# A nanobody interface with a Stomatobaculum protein

The starting design was a nanobody (VHH) that sat with all three CDR loops against a mostly helical surface of its target, a transposon-transfer assisting family protein from Stomatobaculum. All structures and binding outcomes described here were computed from models of the pair, and none was measured.

Target sequence: MVFTKDEKTLLILYGEKNRSGTLKNLFLMRGQLQTDEKALSALTDAVIRKLGGMTDAEFDGLNLLDAVRSSNAGT

Starting nanobody: QLQLVESGGGLVQAGGSMRLSCAASGTIGYYVVGWHRQAPGKQRELVARIVLGATDYDDSVKGRFTISRDNTKNTVYLQMNSLKVEDTAVYYCAARRLPSPGGSPSGYEYWGQGTQVTVSS

Co-folded model of the target and the binder:
Amino acid sequence: MVFTKDEKTLLILYGEKNRSGTLKNLFLMRGQLQTDEKALSALTDAVIRKLGGMTDAEFDGLNLLDAVRSSNAGT
Amino acid sequence: QLQLVESGGGLVQAGGSMRLSCAASGTIGYYVVGWHRQAPGKQRELVARIVLGATDYDDSVKGRFTISRDNTKNTVYLQMNSLKVEDTAVYYCAARRLPSPGGSPSGYEYWGQGTQVTVSS
Repeated sequence: MVFTKDEKTLLILYGEKNRSGTLKNLFLMRGQLQTDEKALSALTDAVIRKLGGMTDAEFDGLNLLDAVRSSNAGT
Repeated sequence: QLQLVESGGGLVQAGGSMRLSCAASGTIGYYVVGWHRQAPGKQRELVARIVLGATDYDDSVKGRFTISRDNTKNTVYLQMNSLKVEDTAVYYCAARRLPSPGGSPSGYEYWGQGTQVTVSS
């Protein structure tokens, strides 16, 4: 599964230890978007669809927590 | 406390162009940033919004206005082309956070003081 730059940013912002927790966070955020937030809604829906189409093992292989740790290490 | 300062407004003839800037005192890359406008006697309205690479526009400005962001300068821009007299308003930059899971603040948390745009016929 390939994620765009913006999709990866959503995964980092809303990510949990596991796929189901990340999906829960994204679903909750998606439900709070206004009807005129079409572009962010479409971006979020794409991430939810990609996560829904992968296994828990595939999600764990993404190493999102390591990506966050690497990003935070650089100052 | 994030501070927002608008600039770039002024007087322009109809059909002209103008670029507004919204300089932030800190990192805004993960904020939802909106340009809003308020014409005399009217309610303030959202004109354009940017968050990450996602942009949305009010129908009245689609194809004429472009919102963009330079995260290295913590600045958001509004490029306004083909300006009309009806675009005359005070333009405000505003920012809010993306919603937290399970709860969210409503509305924009930080506002600039505004910049006047006047379009003469």

Residues are numbered sequentially along each chain, without an antibody numbering scheme. In CDR1, Y30 rested on target T9 and L13. In CDR2, L52 and G53 met target D6, while R49, V51, A54 and D56 lined the target stretch from D36 to L40. In CDR3, R96 paired with target E37, and L98, P99 and P101 gathered around target Y14. Each candidate carried swaps in the nanobody and was compared with the baseline, the best design up to that point.

## The surface around target Y14

P99L was predicted to destabilize the complex greatly. This CDR3 proline had hydrogen-bonded through its backbone to target Y14 and nestled against target M29 and Q32. With leucine, the nanobody could not be placed reliably, perhaps because the longer, branched side chain did not fit there.

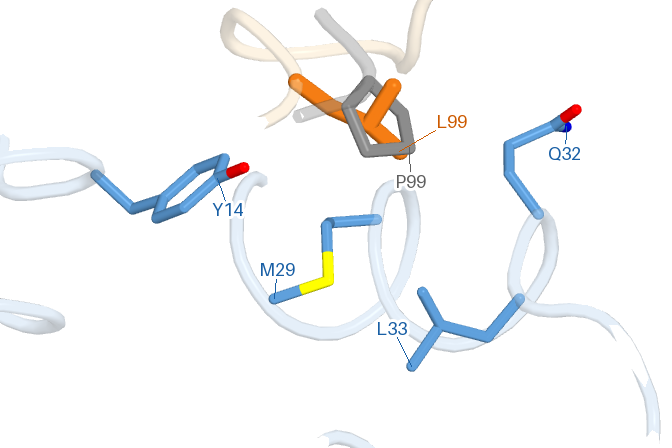
P99L near target Y14, M29, Q32 and L33, with the old side chain in gray, the new one in orange and target residues in blue. Dashes in these pictures mark polar contacts in a single prediction; the text goes by what most predictions agree on, which may be fewer bonds.

The pair L52Y and R96G scored below the baseline. L52 had lain against target D6, T9 and L10, whereas the tyrosine, in a different pose, met target Y14, N25 and L28 and hydrogen-bonded to the target backbone at N25 and M29. Glycine at 96 gave up the salt bridge to target E37. The new contacts apparently did not repay the losses, though neither swap could be blamed alone.

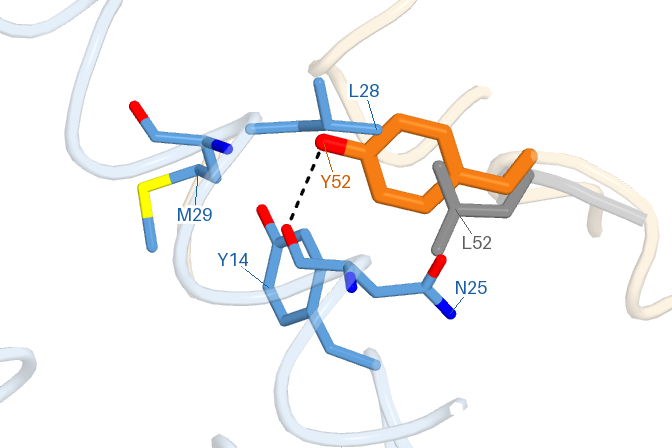
L52Y beside target Y14, N25, L28 and M29, with the old binder laid onto the new pose.

## CDR2 and its neighbors

G53V with D56Y scored far below the baseline. G53 had offered a backbone hydrogen bond to target D6, and D56 had hydrogen-bonded to the backbone of target K38 and A39. No dependable pose remained. Aspartate suits the exposed backbone amides at the start of a helix, a role tyrosine would fill poorly, but the valine may also have contributed.

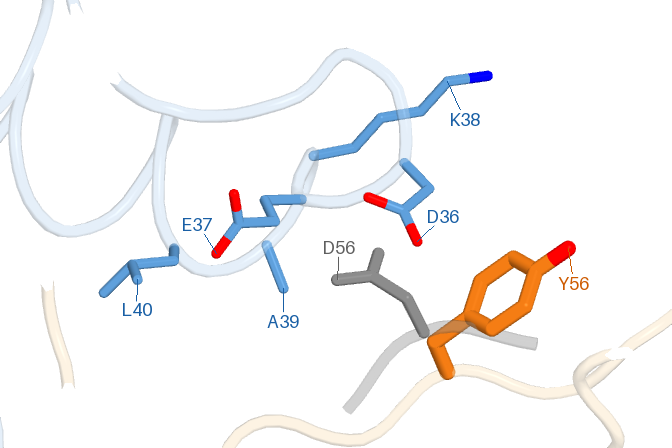
D56Y with target residues D36 to L40.

L52I scored about level with the baseline and was not kept. Isoleucine preserved the contacts with target D6, T9 and L10 and also reached target L43, while neighboring G53 lost its hydrogen bond to target D6. The gain and loss may have offset each other.

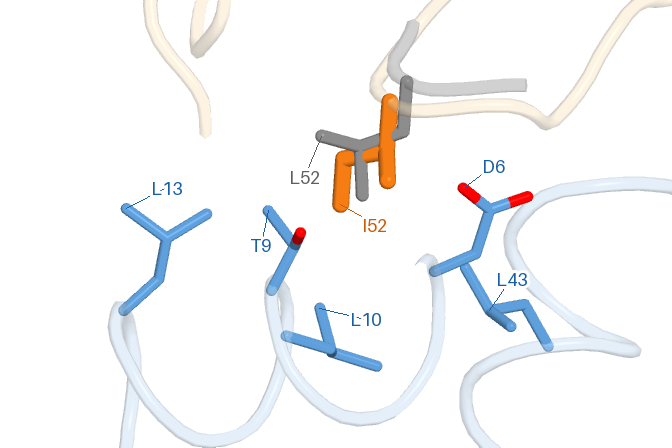
L52I among target D6, T9, L10, L13 and L43.

Together, T55L and D56N were predicted to destabilize the complex severely. T55 had only grazed target A39, whereas D56 had engaged the target backbone, and the candidate had no trustworthy placement. Asparagine resembles aspartate in shape but is neutral, so the charge may have mattered, although an effect of the leucine could not be excluded.

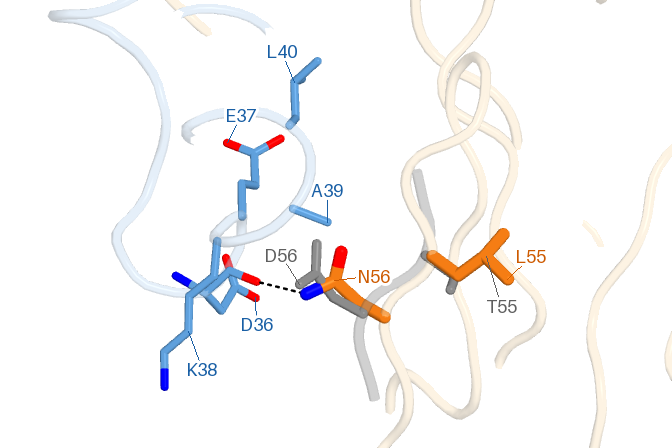
D56N and T55L alongside target D36 to L40.

A54S scored below the baseline. Alanine had touched target A39 and L40, but serine kept only A39. Nearby, binder D56 lost its contact with target E37 and its hydrogen bond to target K38. A hydroxyl seemed poorly suited to this small nonpolar patch.

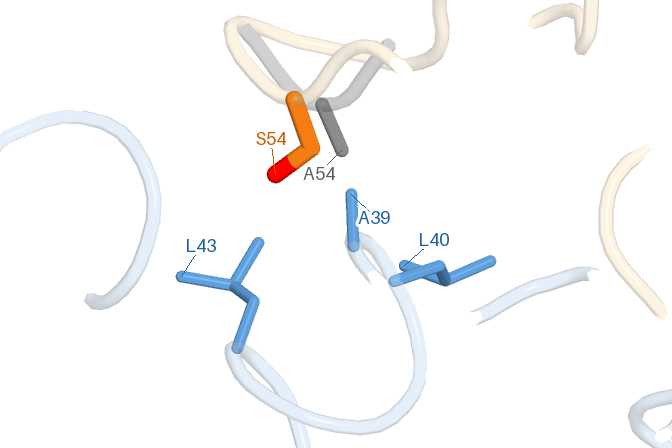
A54S near target A39, L40 and L43.

A candidate combining D56A, P99L and G102R scored far below the baseline. It removed the carboxylate that engaged the target backbone and put a large cation where CDR3 glycine had brushed target L28 and Q32. No reliable pose emerged. Since P99L had done the same alone, this said little about the other swaps.

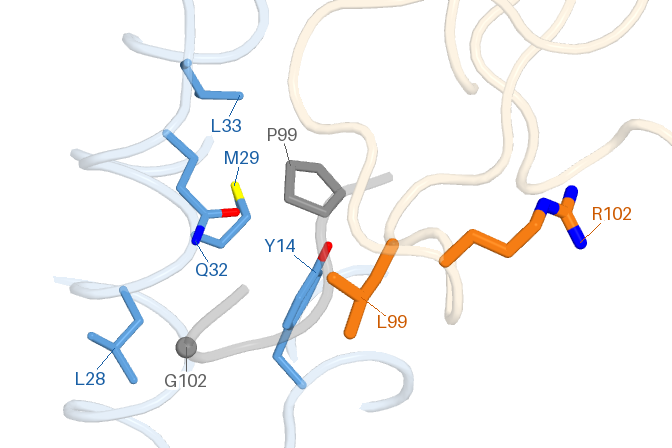
P99L and G102R laid onto the earlier pose, near target Y14, L28, M29, Q32 and L33.

G53T was predicted to stabilize the complex and became the baseline. Threonine kept the backbone hydrogen bond to target D6, added a side-chain hydrogen bond and pressed against the same residue. A hydroxyl is a natural partner for aspartate, which plausibly explained the gain. Elsewhere, binder D56 traded packing against target E37 for K38, L98 replaced A54 against target L40, and R49 lost some packing with target D36.

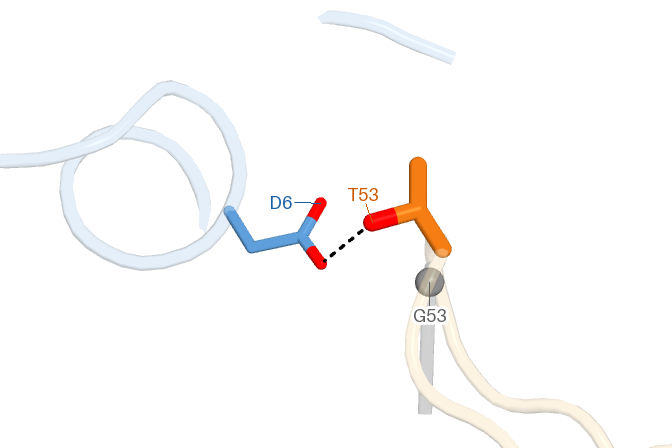
G53T beside target D6.

## CDR1 and the CDR3 loop

Y30W, G102D and G103K together scored far below the new baseline. Y30 had rested on target L13, but the larger tryptophan found no lasting contact. In CDR3, the backbone hydrogen bond from G103 to target Q32 disappeared, and both new charged residues merely skimmed Q32. Binder D56 also lost its packing against target K38. Either edited loop could have been responsible.

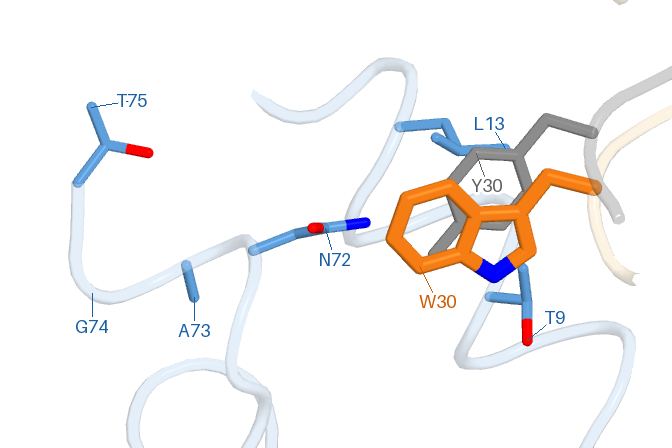
Y30W with target T9, L13 and N72 to T75.

The swaps G29S, D56F and G103D were predicted to destabilize the complex greatly. G29 had made no persistent contact, while D56 had hydrogen-bonded to target A39 and G103 to target Q32. The candidate could not be positioned with confidence. Phenylalanine cannot reproduce aspartate's hydrogen bonding, a plausible cause that this combination did not isolate.

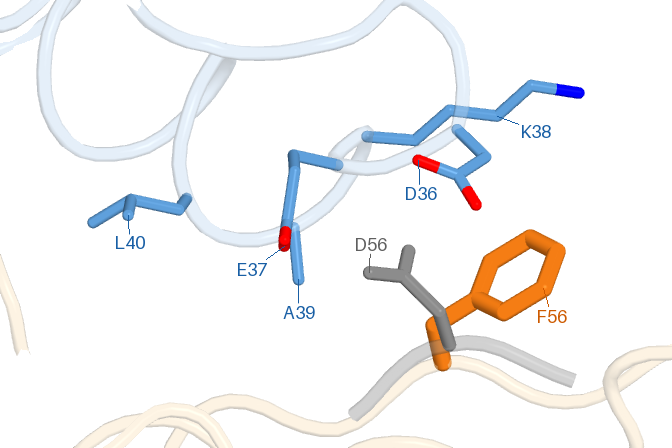
D56F next to target D36 to L40.

P101G scored below the baseline. The proline ring had leaned on target Y14, whereas glycine only brushed target Y14, N25 and L28. Removing the ring probably cost both nonpolar contact and local rigidity in this version of the loop.

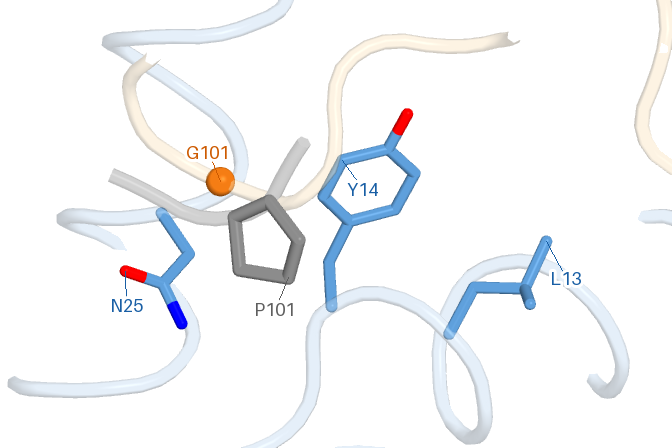
P101G near target L13, Y14 and N25.

P99G with S100G left predicted stability about unchanged, and the baseline stood. G99 retained the backbone hydrogen bond to target Y14 but lacked proline's packing with target M29 and Q32. Position 100 remained at the margin. Binder P101 came off target Y14, while L98 gained target L10 and L13 and D56 regained its hydrogen bond to target K38, an apparently even exchange.

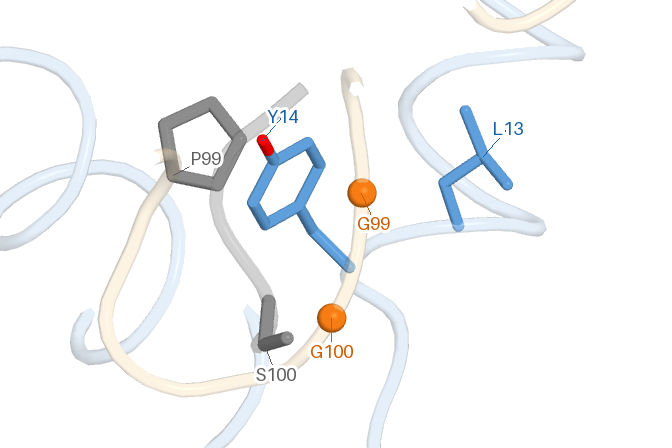
P99G and S100G by target L13 and Y14, with the old binder laid onto the new pose.

P99G with P101G scored above the baseline, and both swaps were carried forward. The pose shifted, with G99 still bonded to target Y14 and G101 making no sustained contact. Binder S100 formed a backbone-to-backbone hydrogen bond with target L13, L98 moved from target L40 to L13, and P105 met target Q32. Because P101G alone had scored lower, its effect depended on position 99. Removing both prolines may have let the loop settle into a different shape.

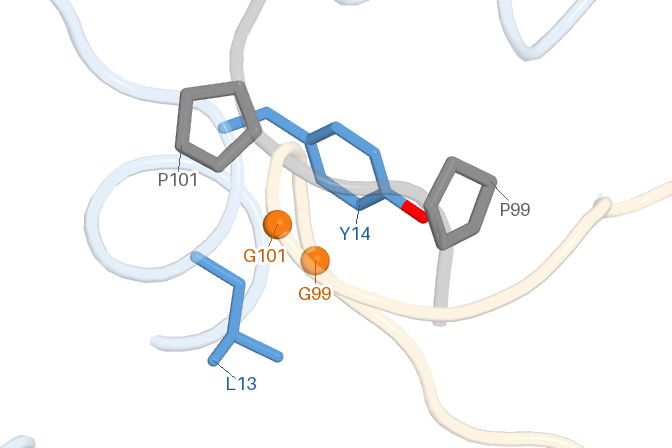
P99G and P101G by target L13 and Y14, with the old binder laid onto the new pose.

## Across the CDR2 and CDR3 face

R49E with L98E was predicted to destabilize the complex severely. R49 had formed a salt bridge with target D36, hydrogen-bonded to its backbone and lain against target E37, while L98 had covered target L13. No credible pose was found. One glutamate would have faced acidic residues and the other a nonpolar surface, so either could have been disruptive.

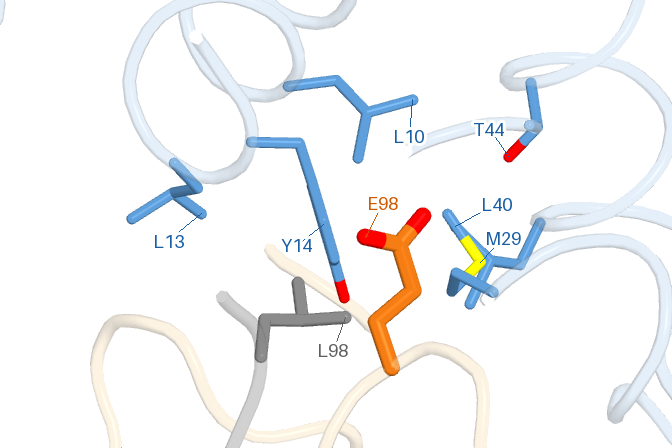
L98E laid onto the earlier pose, among target L10, L13, Y14, M29, L40 and T44.

A54G, S100G and S104G together scored above the baseline, and all were kept. Position 54 still only grazed target D6 and A39, position 100 lost its hydrogen bond to target L13, and position 104 still had no regular partner. Binder L98 regained target L40, while P105 left target Q32 and S106 lost a backbone hydrogen bond to target Q34. These contacts did not readily explain the improvement, and no single swap could be credited.

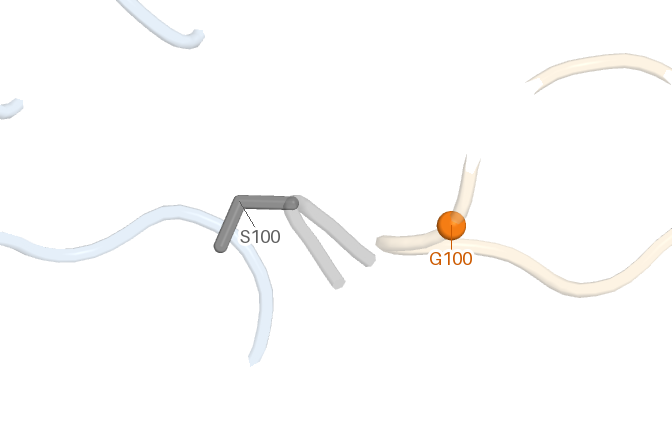
S100G with the old binder laid onto the new pose and no target residue close enough to be drawn.

D56L scored far below the baseline. Aspartate had rested against target E37 and hydrogen-bonded to the backbone of target K38 and A39. Leucine's side chain cannot accept hydrogen bonds, and no reliable placement survived. This single swap isolated position 56 and suggested that losing the carboxylate had also hurt the earlier combinations.

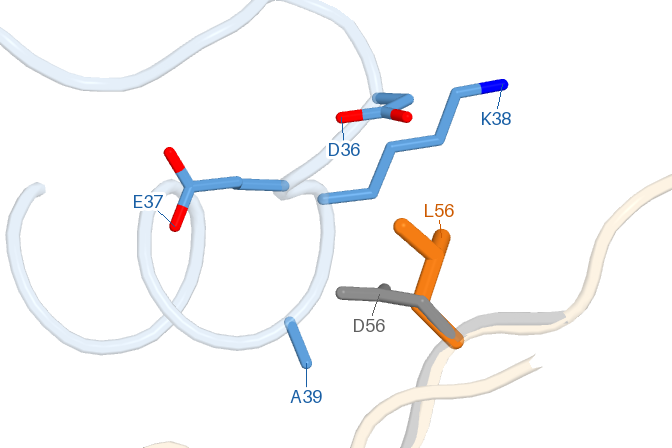
D56L laid onto the earlier pose, beside target D36 to A39.

## The interface as a whole

The best design carried G53T, A54G, P99G, S100G, P101G and S104G. It scored far above the starting nanobody, and its interface was predicted with confidence.

Final nanobody: QLQLVESGGGLVQAGGSMRLSCAASGTIGYYVVGWHRQAPGKQRELVARIVLTGTDYDDSVKGRFTISRDNTKNTVYLQMNSLKVEDTAVYYCAARRLGGGGGGPSGYEYWGQGTQVTVSS

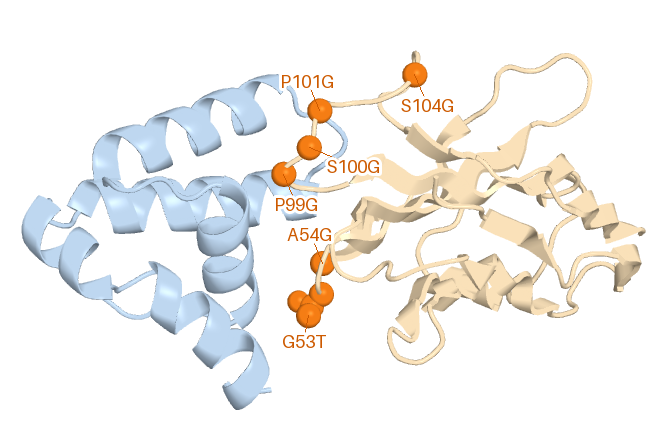
The final complex, with the target in pale blue, the binder in pale orange and side chains that differ from the start as orange spheres.

The predictions favored a binder that met the target's acidic loop with arginines, R49 at target D36 and R96 at target E37, and placed aspartate 56 against the backbone of target K38 and A39. They also favored threonine at 53 as a hydrogen-bonding partner for target D6. Nonpolar contact came from binder Y30, V51, L52 and L98, spread over target T9, L13 and L40, with isoleucine tolerated at 52. In CDR3, they favored a compact residue at 99 whose backbone could reach target Y14, and glycines at 99 and 101 together.

The predictions disfavored replacing D56, leucine at 99, serine at 54, and glycine at 101 while P99 remained. Glutamates at 49 and 98, larger aromatics at 30 and 52, and charges at 102 and 103 also appeared in lower-scoring candidates, though only in combination with other swaps.